The target is the endoribonuclease YbeY from the Terrabacteria group.

Target sequence: MEINFFNNYGDINFDFQKILDDIASIFTNQENIKENISVICINNDEMQKINNQYRNLDCSTDVLSFPDRDEEYLGDIFISIDKVYEQAKQYNHSVEREFAFLLTHGILHLLGYDHENTNDEKKMIAKQEEILKKYRRV

Starting nanobody, numbered sequentially along the chain: EVQLQESGGGLVQAGGSLRLSCAASGSSFIILKKGWYRQAPGKQREVVAVIRIAGSIYYVDSVKGRFTISRDNAKNTVYLQMNSLKPEDTAVYYCNVRVVSRGIEDEWGKGTLVTVSS

Co-folded model of the target and the binder:
Amino acid sequence: MEINFFNNYGDINFDFQKILDDIASIFTNQENIKENISVICINNDEMQKINNQYRNLDCSTDVLSFPDRDEEYLGDIFISIDKVYEQAKQYNHSVEREFAFLLTHGILHLLGYDHENTNDEKKMIAKQEEILKKYRRV
Amino acid sequence: EVQLQESGGGLVQAGGSLRLSCAASGSSFIILKKGWYRQAPGKQREVVAVIRIAGSIYYVDSVKGRFTISRDNAKNTVYLQMNSLKPEDTAVYYCNVRVVSRGIEDEWGKGTLVTVSS
């Protein structure tokens, strides 16, 4: 897995590149995922514009995933960095842990995990906890 | 609704060059991917080149080093510069965009014929 990164947020005050590299390595080496993704970092205002455009009432305000499984590609992930800072503070976690959590969540959605029913939610939560345990800074 | 307008096809001799253009217009959309596909007579449509929202580019192996995809975000336009054209490049070339609107949708141009004579 290669992560194509685009910073459309501005100054990000944590080592996001280390997190991108570590999570991509786990999906490549331990989950045998070869396909590439894009991660676009935005603010809350831009996330709201995308949600309004998509016209989906169940759209998340912190991470959005748009699958596109053709060639060697999975899709695009949008992460609100404002939400990373807000939720890290709200949950009393590091910003690194919160970014890793949202990134992993976004990747699992691109892989076809969902939480539309209790069984699928349990599978997604279990897989997410497995990946984050392997991540060094969780 | 997104509308696509293609231009730049035609007849060219082998070793020649063409530049394709595709302009996207409309309201209430976000473009995740822009690209070019082609369909030769009797063959299935294949990807030629794709540029994604984060700026990553894909080329099919047969066009690497000869074709260059680019975009102008201010004009909502994607370009394909085709150099060192070969007879096997003869096809109808289709512009494609992947958009977020009421869902995720693929929009296609009508196609433009490129003929490369030997």

All structures and outcomes described here are computed predictions, and none comes from an experiment.

## Lys33 to Arg

The first mutant swaps Lys33, in the binder's CDR1, to Arg, and predicted binding is essentially unchanged. Lys33 forms a salt bridge with the target's Asp68, and arginine forms one too. Both side chains carry a positive charge at the end of a long, flexible arm, which probably makes them interchangeable here. The starting design remains the parent sequence, the best design so far and the basis for the next mutant.

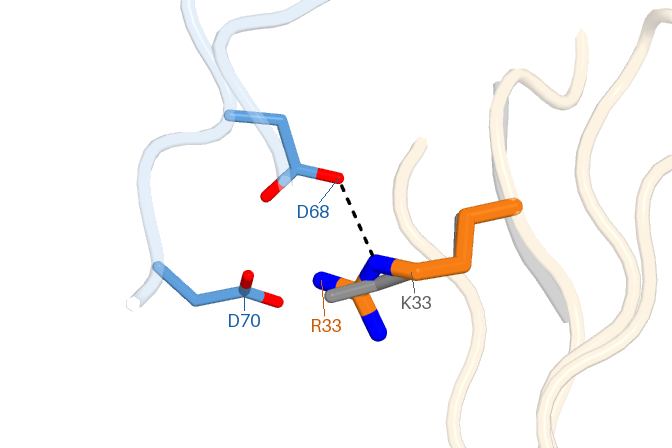
Lys33 to Arg beside the target's Asp68 and Asp70, with the old side chain in gray, the new one in orange and target residues in blue. In every panel, a dashed line is a polar contact in that particular model; only those that persist from model to model count as bonds in the text.

## Lys33 to Asn

Swapping Lys33 to Asn makes predicted binding much weaker. The mutant has no reliable placement on the target, so its contacts cannot be read. Asparagine is short and neutral and cannot form a salt bridge with the target's Asp68, the likely cause of the loss. Lys33 stays.

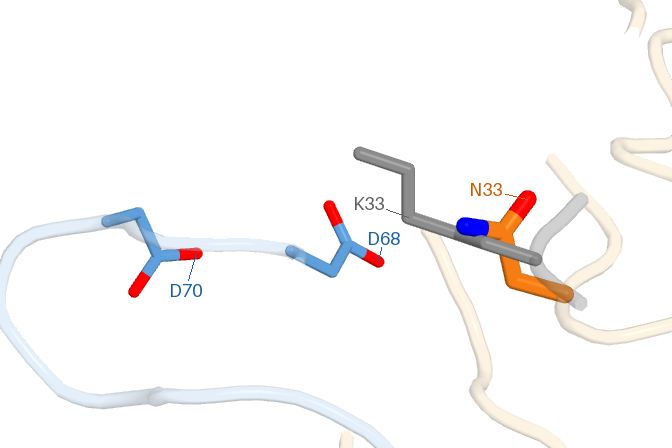
Lys33 to Asn, shown with the target's Asp68 and Asp70.

## Ile30 to Arg

With Ile30 of CDR1 changed to Arg, predicted binding falls sharply. Ile30 rests against Ile50 in a target helix, whereas the mutant settles into no dependable arrangement. A charged group is costly to withdraw from water and plausibly suits this nonpolar contact poorly. The parent sequence keeps Ile30.

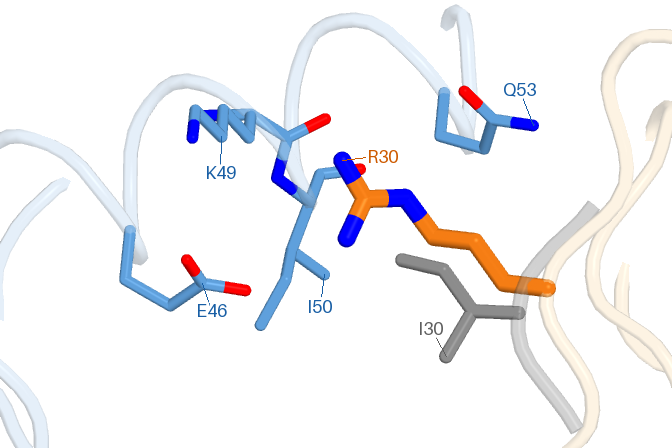
Ile30 to Arg, overlaid on the parent's pose near the target's Glu46, Lys49, Ile50 and Gln53.

## Arg98 to Leu

In CDR3, Arg98 to Leu gives far weaker predicted binding. The arginine lies against the target's Asp68, forms a salt bridge with it and hydrogen-bonds to the backbone of neighbouring Pro67. Leucine offers neither charge nor a side-chain hydrogen-bond donor, which may be why no convincing complex emerges. The swap is dropped.

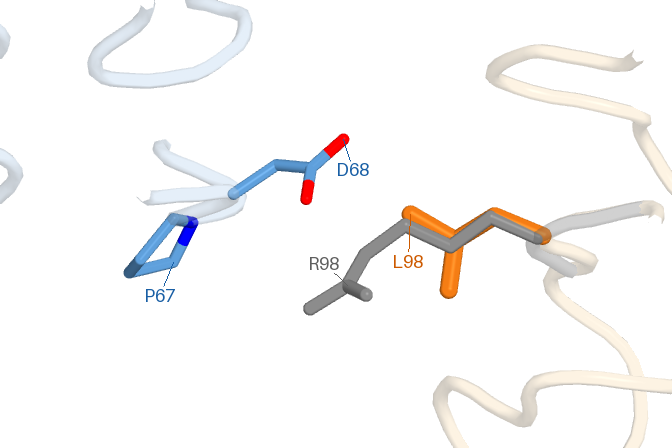
Arg98 to Leu, overlaid on the parent's pose with the target's Pro67 and Asp68.

## Arg98 to Asn

The next mutant takes Arg98 to Asn, and predicted binding is again much weaker, with the binder's position left uncertain. Asparagine can donate hydrogen bonds, but it lacks the reach and charge with which arginine engages the target's Pro67 and Asp68. Together with the leucine mutant, this suggests that polarity alone is not enough. Arg98 is retained.

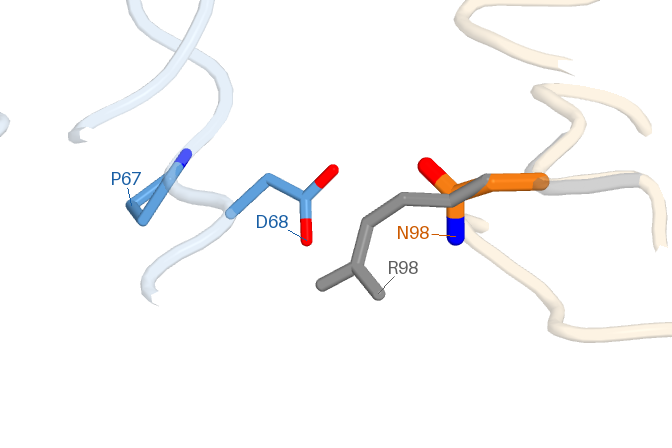
Arg98 to Asn, superimposed on the parent's pose beside the target's Pro67 and Asp68.

## Leu32 to Arg

Changing Leu32 of CDR1 to Arg greatly weakens predicted binding. Leucine nestles against Phe66 and Phe78, aromatic residues on the target's strands, while the mutant yields no trustworthy complex. The likely explanation is that a charged side chain disrupts this hydrophobic contact. Leu32 remains.

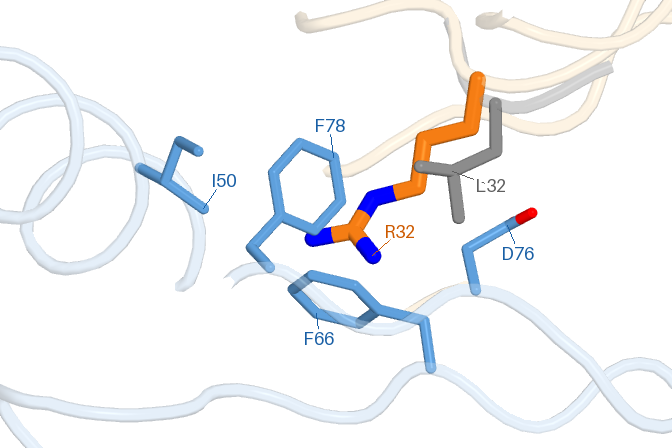
Leu32 to Arg, placed on the parent's pose among the target's Ile50, Phe66, Asp76 and Phe78.

## Lys33 to His

When Lys33 becomes His, predicted binding is weaker. The salt bridge to the target's Asp68 gives way to a hydrogen bond. Elsewhere, the binder's Arg98 loses its bond to the target's Pro67 backbone, and the binder's Tyr58 gains contact with the target's Glu72.

Histidine is mostly uncharged at neutral pH, so it seems a partial substitute, faring better than asparagine but worse than lysine or arginine. The series points to a long, positive side chain at position 33, and lysine is kept.

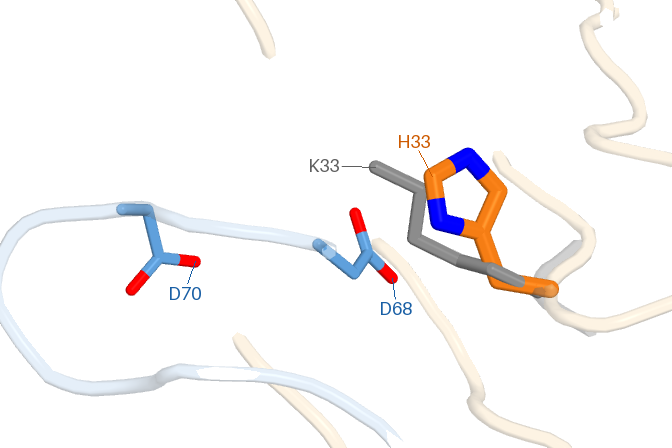
Lys33 to His, drawn with the target's Asp68 and Asp70.

## Ile30 to Tyr

Swapping Ile30 to Tyr strengthens predicted binding. Tyrosine preserves the contact with the target's Ile50 and adds a hydrogen bond to the target's Glu46. Unlike arginine, it appears to supply a broad nonpolar face while reaching a polar partner without bringing in a charge. This mutant becomes the parent sequence.

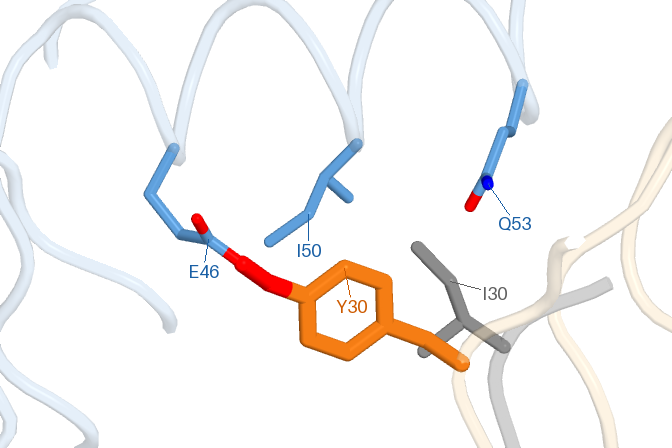
Ile30 to Tyr, with the target's Glu46, Ile50 and Gln53.

## Gly103 to Arg

Gly103 to Arg, in CDR3, leaves predicted binding about where it was. Glycine only grazes the target's Gln53 and Tyr54, and arginine merely brushes Tyr54. The position seems peripheral enough to accept a large side chain without profiting from it. The parent sequence retains Gly103.

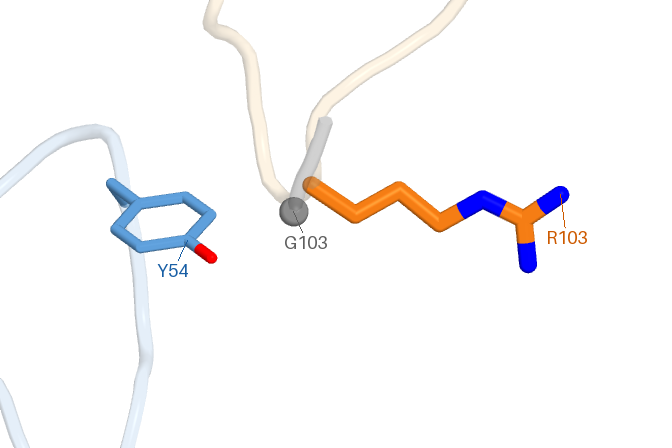
Gly103 to Arg, near the target's Tyr54.

## Arg52 to Tyr and Arg102 to Leu

This mutant combines Arg52 to Tyr in CDR2 with Arg102 to Leu in CDR3, and its predicted binding is weaker. Arg52 forms salt bridges with the target's Asp68 and Asp70 and lies against its Tyr73; tyrosine keeps only the Tyr73 contact. At position 102, arginine skims the target's Gln53 and Tyr54, and leucine skims just Gln53.

The missing salt bridges are the more plausible cause, although the paired swaps cannot be judged separately. Neither is carried forward.

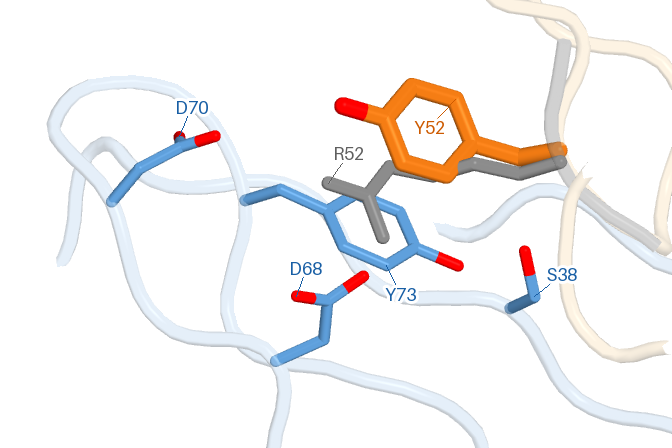
Arg52 to Tyr, with the target's Ser38, Asp68, Asp70 and Tyr73.

## Ser56 to His and Arg102 to Gly

Pairing Ser56 to His in CDR2 with Arg102 to Gly produces stronger predicted binding. Serine makes only glancing contact with the target's Asn4 and Tyr73, whereas the larger histidine ring sits against its Asn36 and Tyr73. Gly102 forms a backbone-to-backbone hydrogen bond with the target's Gln53, which arginine only brushed.

Histidine may fill space left open by serine, and glycine's flexibility may let CDR3 approach the helix. Removing arginine also takes away a positive charge that, in the starting design, lies close to the target's Arg55. The gain belongs to the pair, and both swaps enter the parent sequence.

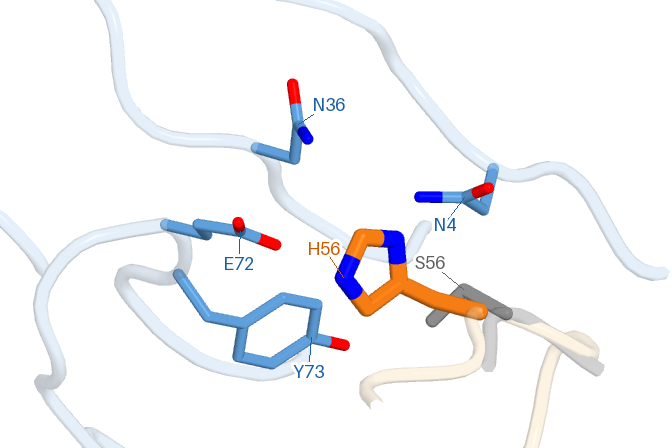
Ser56 to His, among the target's Asn4, Asn36, Glu72 and Tyr73.

## Ile104 to Leu

Predicted binding holds steady when Ile104 of CDR3 is swapped to Leu. Either isomer lies against the target's Tyr54 and Phe66, suggesting that nonpolar bulk matters more here than the exact branching. Meanwhile, the binder's His56 gains contact with the target's Asn4, and the binder's Ser28 loses a backbone hydrogen bond to the target's Gln53. Ile104 stays.

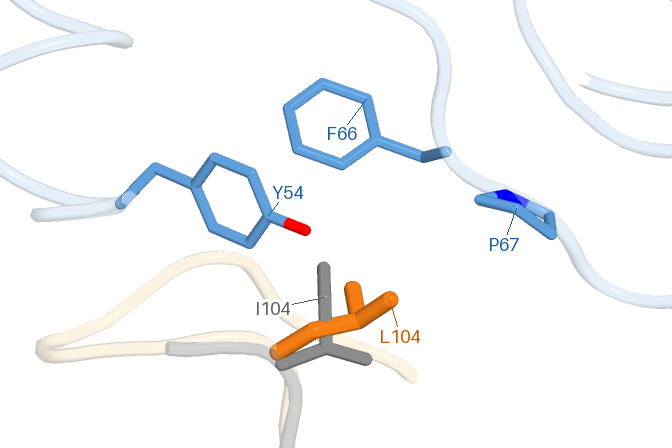
Ile104 to Leu, beside the target's Tyr54, Phe66 and Pro67.

## Arg52 to Lys and Ala54 to Gly

Made together in CDR2, Arg52 to Lys and Ala54 to Gly weaken predicted binding. Lysine preserves the salt bridges to the target's Asp68 and Asp70 and the contact with its Tyr73. Glycine, lacking alanine's methyl group, hardly reaches the target's Asn4 and Ser38, on which Ala54 rests.

Other contacts shift too. The binder's Leu32 gains the target's Asp76, its Val100 trades the target's Tyr54 for Ile50, its Tyr58 leaves the target's Glu72, and its Ser28 loses the bond to Gln53. Lost packing, a looser loop or lysine's smaller charged group could each contribute, so neither swap can be singled out. Both are discarded.

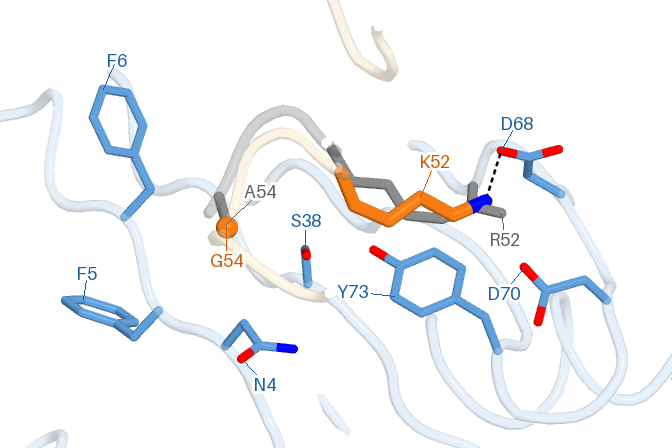
Arg52 to Lys and Ala54 to Gly, with the target's Asn4, Phe5, Phe6, Ser38, Asp68, Asp70 and Tyr73.

## Arg52 to Val

On its own, Arg52 to Val makes predicted binding far weaker and leaves no credible docked arrangement. Short, neutral valine cannot pair with the target's Asp68 and Asp70 and is probably too small to cover its Tyr73. The mutants with tyrosine or lysine here keep that aromatic contact and lose less, which suggests that reach matters as well as charge, although each carries a second swap. Arg52 is kept.

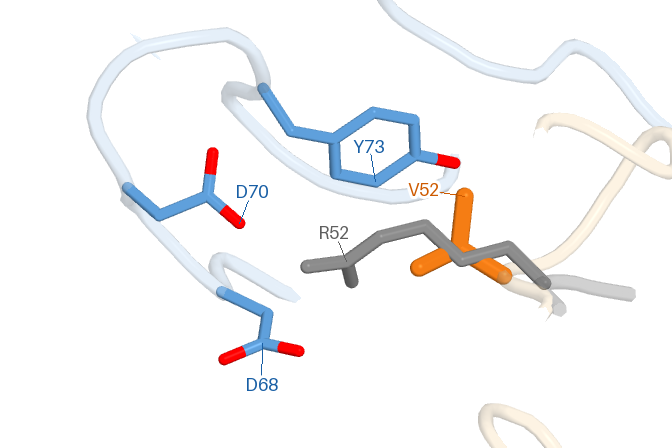
Arg52 to Val, overlaid on the parent's pose with the target's Asp68, Asp70 and Tyr73.

## Tyr30 to Leu

Changing Tyr30 to Leu gives stronger predicted binding. In the current parent sequence, tyrosine lies against the target's Ile50 and Phe78 and hydrogen-bonds to its Glu46. Leucine keeps the nonpolar contacts and gives up the hydrogen bond. The binder's His56 also gains the target's Asn4, while its Ser28 loses the backbone bond to the target's Gln53.

The bond to Glu46 thus appears dispensable. Leucine may fit the hydrophobic surface better, but the contacts alone do not explain the gain. The swap is adopted.

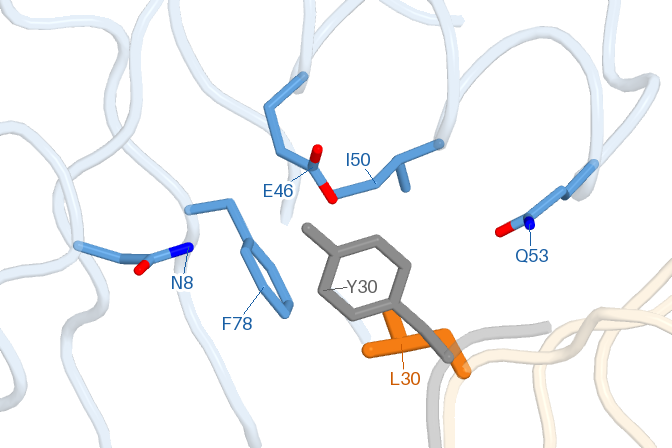
Tyr30 to Leu, with the target's Asn8, Glu46, Ile50, Gln53 and Phe78.

## What the predictions favor

The last mutant is the best design overall. It differs from the start by Ile30 to Leu, Ser56 to His and Arg102 to Gly, and its predicted binding is much stronger, with a confidently modelled interface.

Final sequence: EVQLQESGGGLVQAGGSLRLSCAASGSSFLILKKGWYRQAPGKQREVVAVIRIAGHIYYVDSVKGRFTISRDNAKNTVYLQMNSLKPEDTAVYYCNVRVVSGGIEDEWGKGTLVTVSS

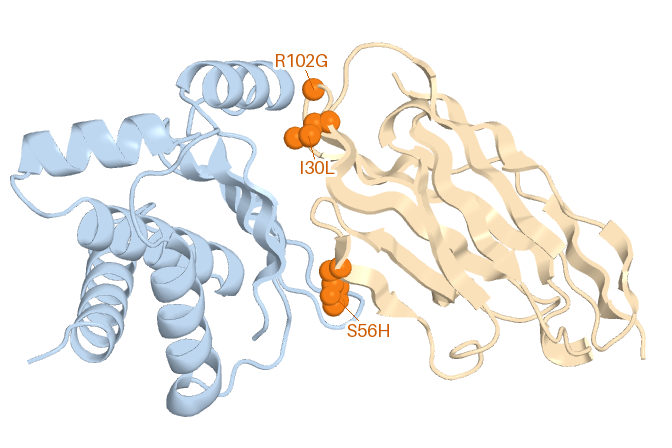
The final complex, with the target in pale blue, the binder in pale orange and the side chains that differ from the start as orange spheres.

The predictions favor long, positive side chains facing the target's acidic loop. The binder's Lys33, Arg52 and Arg98 converge on the target's Asp68, and in the final design Lys33 and Arg52 also pair with its Glu71. Arginine serves as well as lysine at position 33 and is the best residue tried at 52 and 98.

Against the target's Ile50, Tyr54, Phe66 and Phe78, the predictions favor nonpolar side chains: leucine at binder positions 30 and 32, and isoleucine or leucine at 104. The binder's Ile53 and Val100, never varied, extend this packing. Around the edges, His56 and Gly102 are favored as a pair, and Ala54 is prudent to keep.

The changes to avoid are neutral replacements at binder positions 33, 52 and 98, especially short ones, and arginine at the hydrophobic positions 30 and 32.